Nanobody design against a DUF7417 domain-containing protein

Target sequence: MSRMGELVIDMISYESGELDSDDAMDLFATLIKSGMAWTLQGDYGRTARALIDRGLIDEDGDITPLVLEVDWL

Starting nanobody, numbered sequentially along the chain: EVQLVESGGGVVQPGGSLRLSCAASGFTISENSMYWYRQAAGIERELIARISSKGTIVYVDSVKGRFTISRDNSENTMYLQMNSLRAEDTGLYYCAKKLGGGLFEPGIKIWGQGTLVTVSS

All structures and binding outcomes here are computed predictions, not measurements.

Round 1 tries F104G in CDR3, where Phe104 rests against target Thr47, Ala50, Leu51 and Arg54. Predicted affinity is about the same, and the swap is not kept. Gly104 only grazes target Trp72 and Leu73, while binder Leu103 trades target Met25 and Leu51 for Tyr14. This rearrangement may offset the missing ring.

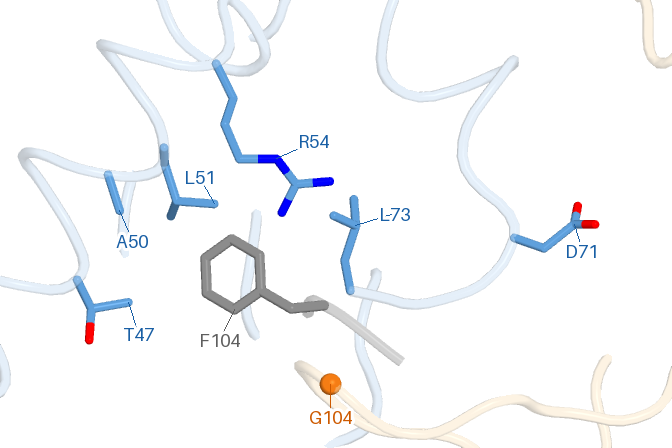
F104G, with the old side chain gray, the new residue orange, and target Thr47, Ala50, Leu51 and Arg54 among those in blue. Here and below, any dashes link polar atoms that lie close in one sampled model; the discussion ignores those that don't recur across predictions.

Round 2 replaces the same ring with a branched side chain, F104I. The calculation disfavors it, so Phe104 stays. The variant cannot be placed reliably, leaving no contacts to explain why isoleucine fares worse than glycine.

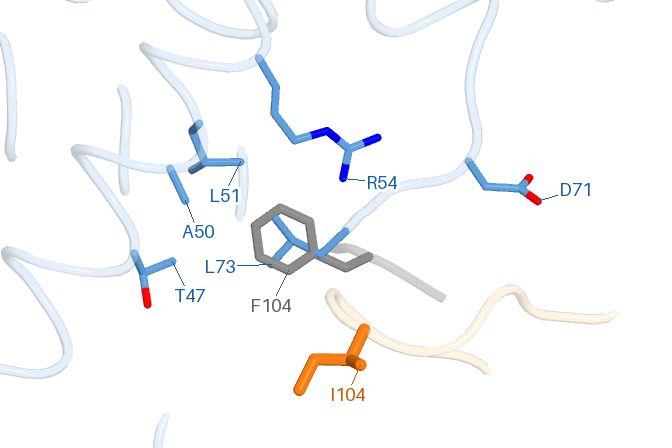
F104I with target Thr47, Ala50, Leu51 and Arg54.

Round 3 combines K54T in CDR2 with K109P in CDR3. Lys54 forms a salt bridge with target Asp10, and Lys109 brushes target Leu73. The pair is predicted to weaken binding and is dropped. No dependable structure emerges; either the lost charges or proline's backbone restriction could be responsible.

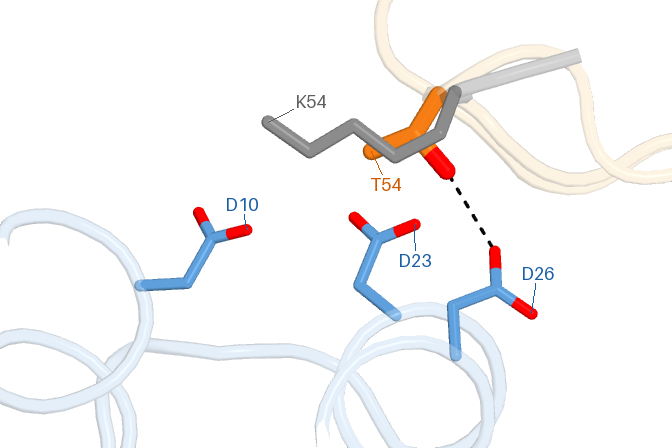
K54T with target Asp10, Asp23 and Asp26.

Round 4 makes V58T in CDR2, where valine lies against target Val67 and Leu68. The modelled interaction gets stronger, making this the best design so far. Thr58 keeps both contacts, binder Lys98 gains a hydrogen bond to the backbone of target Trp72, and binder Phe104 leaves target Thr47. Threonine resembles valine in shape, and its hydroxyl may suit a partly exposed site.

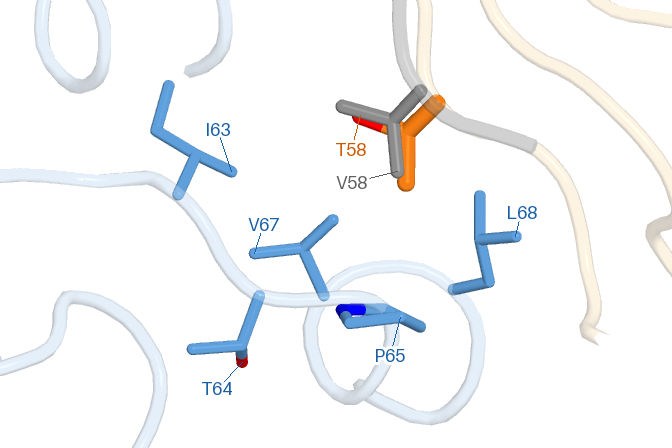
V58T with target Pro65, Val67 and Leu68.

Round 5 pairs S52T in CDR2 with G107S in CDR3. Ser52 touches target Asp22 and hydrogen-bonds to Asp26, while Gly107 hardly reaches target Trp72. Predicted affinity is higher, and both swaps carry forward. Thr52 retains the Asp26 bond. Ser107 sits against target Trp72 and hydrogen-bonds to the backbone of Asp71 and Leu73, and binder Gly101 gains a backbone bond with target Ser21. Binder Lys98 exchanges its Trp72 bond for a salt bridge to target Asp22. Better anchoring of CDR3 is a plausible reason, but neither swap is tested alone.

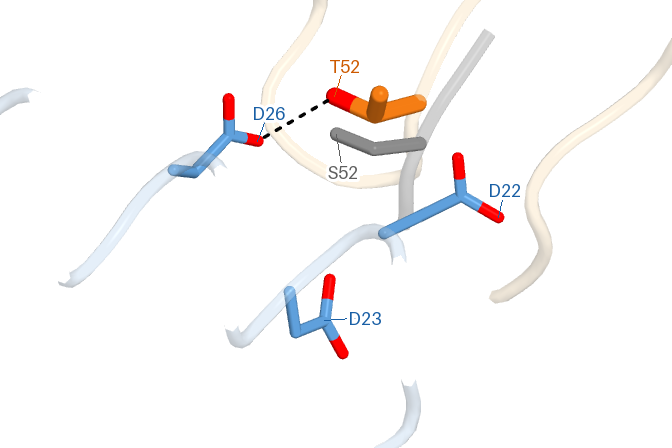
S52T with target Asp22, Asp23 and Asp26.

Round 6 puts two leucines into CDR3, G101L and P106L. Gly101 has its backbone bond to target Ser21, and Pro106 skims target Asp71 and Trp72. The result is a large predicted loss, and both are discarded. There is no reliable model of the complex, but the loop's shape may depend on glycine's flexibility, proline's rigidity or both.

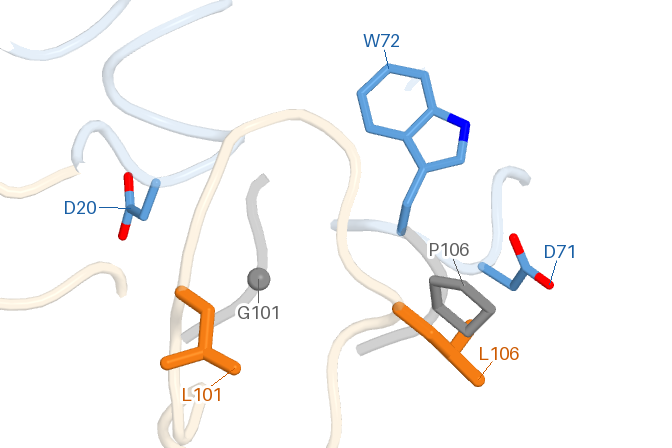
P106L and G101L overlaid on the earlier design's pose, with target Asp20, Asp71 and Trp72.

Round 7 tries S107T at the serine that contacts target Asp71, Trp72 and Leu73. The calculation has no real preference, so serine remains. Thr107 keeps the backbone-to-backbone bond with Asp71 and the Trp72 contact, suggesting that serine's other hydrogen bonds add little.

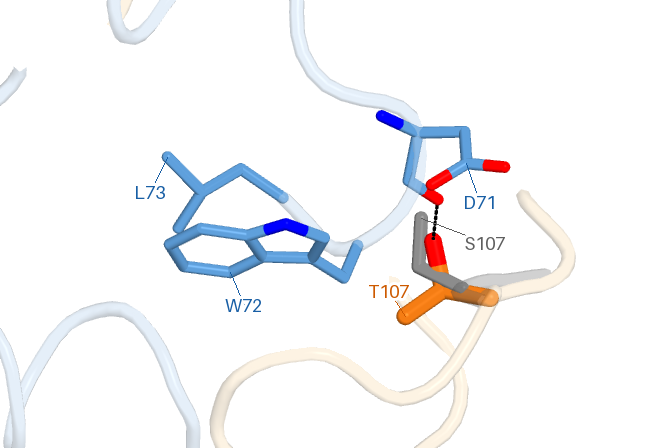
S107T with target Asp71, Trp72 and Leu73.

Round 8 makes S53R in CDR2, where serine hydrogen-bonds to target Asp23. The swap is predicted to strengthen binding and joins the best design so far. Arg53 forms salt bridges with both target Asp10 and Asp23. Its length and positive charge probably let it span acidic groups that serine cannot.

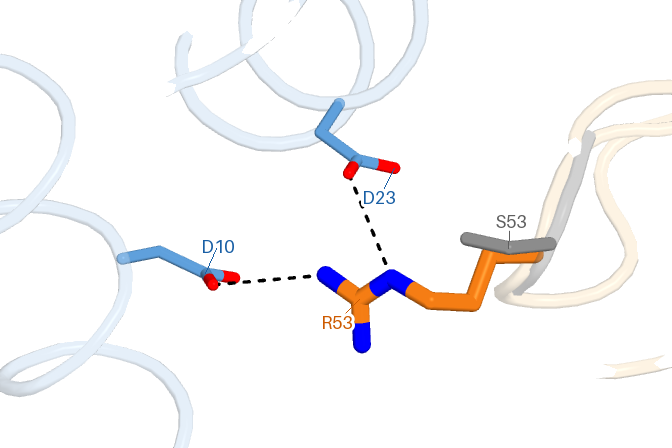
S53R with target Asp10 and Asp23.

Round 9 restores valine with T58V, at the threonine beside target Val67 and Leu68. Predicted affinity is lower, and Thr58 stays. Val58 keeps those neighbors and adds target Pro65, but binder Arg50 loses target Leu68 and binder Ser107 loses its bond to target Leu73. As in round 4, a polar group seems more useful here than extra nonpolar contact.

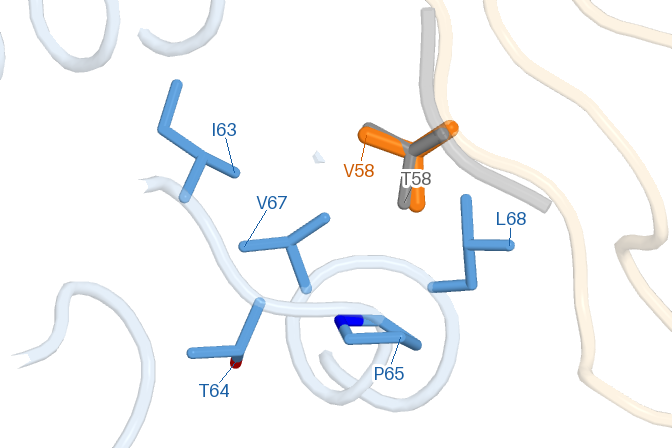
T58V with target Pro65, Val67 and Leu68.

Round 10 tries S33A in CDR1, where serine both touches and hydrogen-bonds to target Asp22. It brings a predicted gain and is kept. Ala33 still touches Asp22, binder Lys98 adds a salt bridge to target Asp20 and contact with Leu73, and binder Pro106 settles against target Asp71. The hydroxyl may be dispensable because Asp22 already has polar partners in binder Tyr35, Arg50 and Lys98.

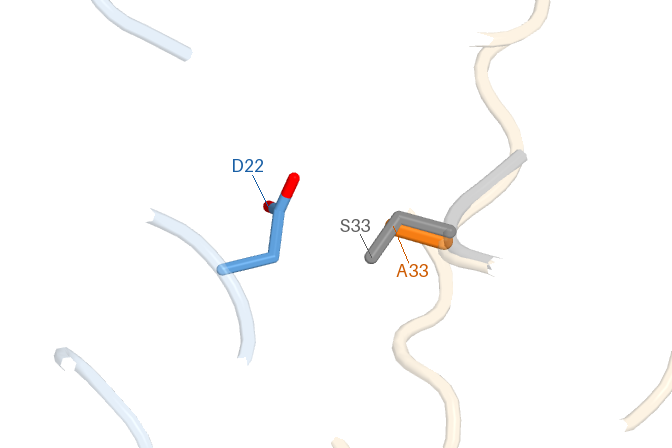
S33A with target Asp22.

Round 11 returns to F104G, with Phe104 now lying against target Leu51, Arg54 and Trp72. The modelled interaction gets weaker, and the ring is retained. Gly104 barely meets Trp72, binder Tyr35 and Lys98 lose target Leu73, and binder Leu103 trades target Met25 for Tyr14. The contrast with round 1 suggests that the ring matters more once CDR3 engages the target's C-terminal tail.

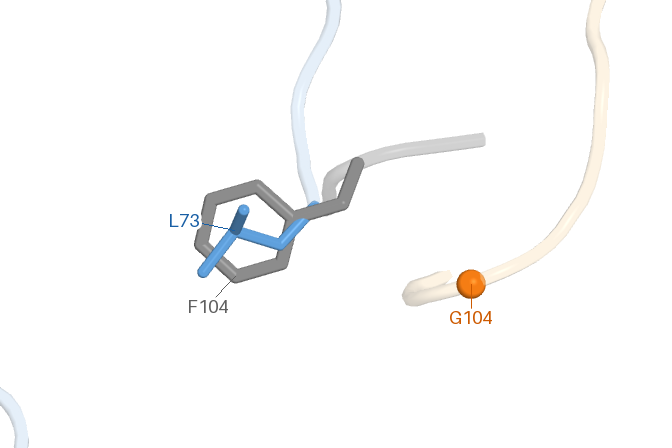
F104G, with the old binder overlaid on the new pose, beside target Leu73.

Round 12 combines K54S with F104G. Lys54 pairs with target Asp10 and leans on Asp26, while Phe104 contacts target Leu51, Arg54 and Trp72. Predicted affinity is far lower, and neither swap is kept. Ser54 hydrogen-bonds to Asp26 but loses the salt bridge, Gly104 only brushes Trp72, and binder Leu103 leaves target Phe28. The drop exceeds that for F104G alone, suggesting that the lysine's charge contributes.

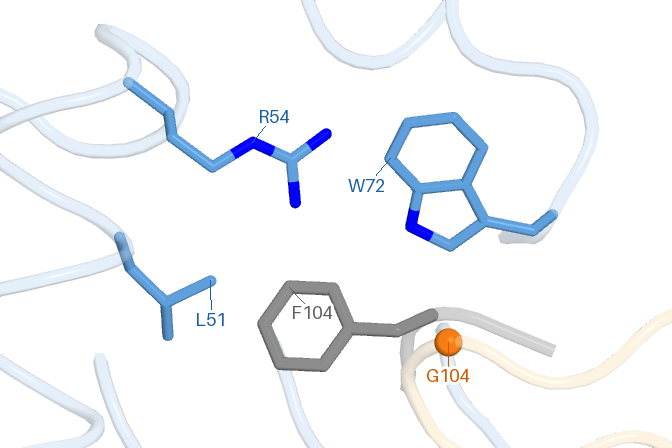
F104G with target Leu51, Arg54 and Trp72.

Round 13 makes T56H in CDR2, replacing a threonine that hydrogen-bonds to target Asp26. This is disfavored by the calculation and set aside. His56 touches target Ile63 instead, and binder Lys54 also loses Asp26. The new packing apparently fails to repay the lost contacts with that aspartate.

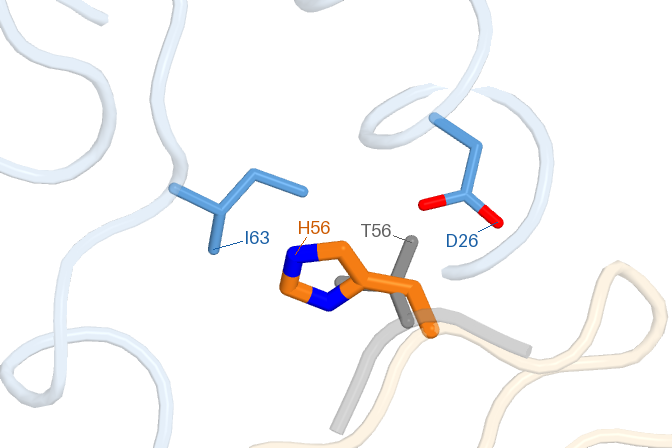
T56H with target Asp26 and Ile63.

Round 14 pairs Y35M in CDR1 with L103W in CDR3. Tyr35 hydrogen-bonds to target Asp22 and touches Leu73; Leu103 nestles among target Ser21, Ala24, Met25, Phe28 and Trp72. Together they are predicted to weaken binding and are dropped. Met35 makes no lasting contact. Trp103 leaves Met25, Phe28 and Trp72 for target Tyr14, Leu73 and the Leu19 backbone, while CDR3 backbone bonding shifts from target Ser21 to Leu73. The lost tyrosine bond, the bulkier tryptophan or both could be the cause.

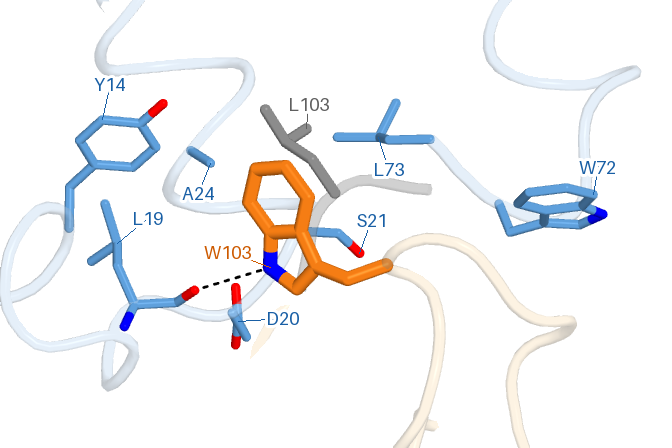
L103W with target Tyr14, Leu19, Ser21, Ala24, Trp72 and Leu73.

Round 15 repeats S107T on the best design so far, where serine still contacts target Asp71, Trp72 and Leu73. Predicted affinity is essentially unchanged, and Ser107 stays. Threonine again holds Asp71 and Trp72 without the Leu73 bond, so either small hydroxyl residue appears to fit.

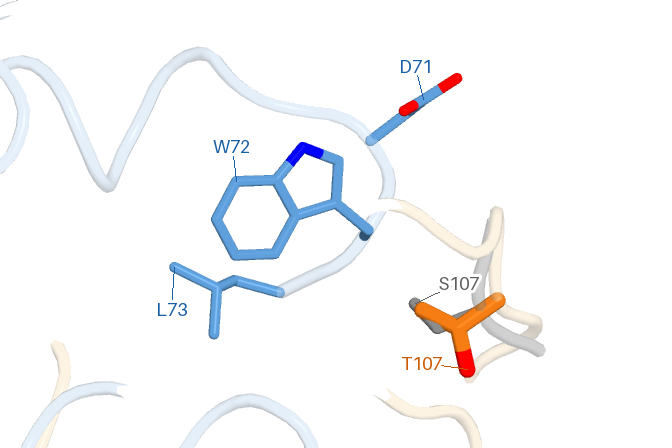
S107T beside target Asp71, Trp72 and Leu73.

Round 16 tries Y59I in CDR2, where tyrosine only skims target Pro65 and Leu68. The modelled interaction holds about level, and the swap is not adopted. Ile59 is just as peripheral, which probably explains the indifference.

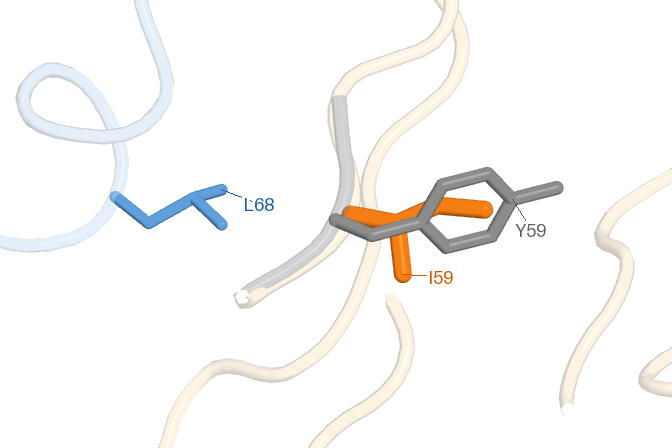
Y59I with target Leu68.

The best design overall carries S33A, S52T, S53R, V58T and G107S. Its interface is confidently modelled, and the calculation strongly favors it over the starting nanobody.

Final sequence: EVQLVESGGGVVQPGGSLRLSCAASGFTISENAMYWYRQAAGIERELIARITRKGTITYVDSVKGRFTISRDNSENTMYLQMNSLRAEDTGLYYCAKKLGGGLFEPSIKIWGQGTLVTVSS

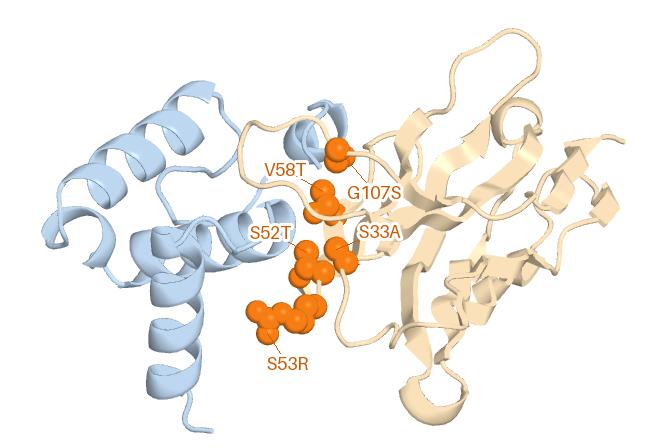
The final complex, with the target pale blue, the binder pale orange and side chains that differ from the start as orange spheres.

The predictions favor a binder that meets the target's Asp10, Asp20, Asp22, Asp23 and Asp26 with positive charges and hydrogen-bond donors. Binder Arg50, Arg53, Lys54 and Lys98 supply the charges, and Tyr35, Thr52 and Thr56 the hydroxyls. Alanine is preferred to serine at binder position 33, and threonine to valine at 58, beside target Val67 and Leu68.

In CDR3, the favored arrangement has leucine at 103 against target Met25 and Phe28, phenylalanine at 104 against target Leu51, Arg54 and Trp72, and serine or threonine at 107 along the target's tail. The predictions argue against removing the ring at 104 once that tail is engaged, and against histidine at 56. On the evidence of paired swaps only, they also discourage replacing binder Lys54, Gly101 and Pro106 together, or Tyr35 and Leu103 together.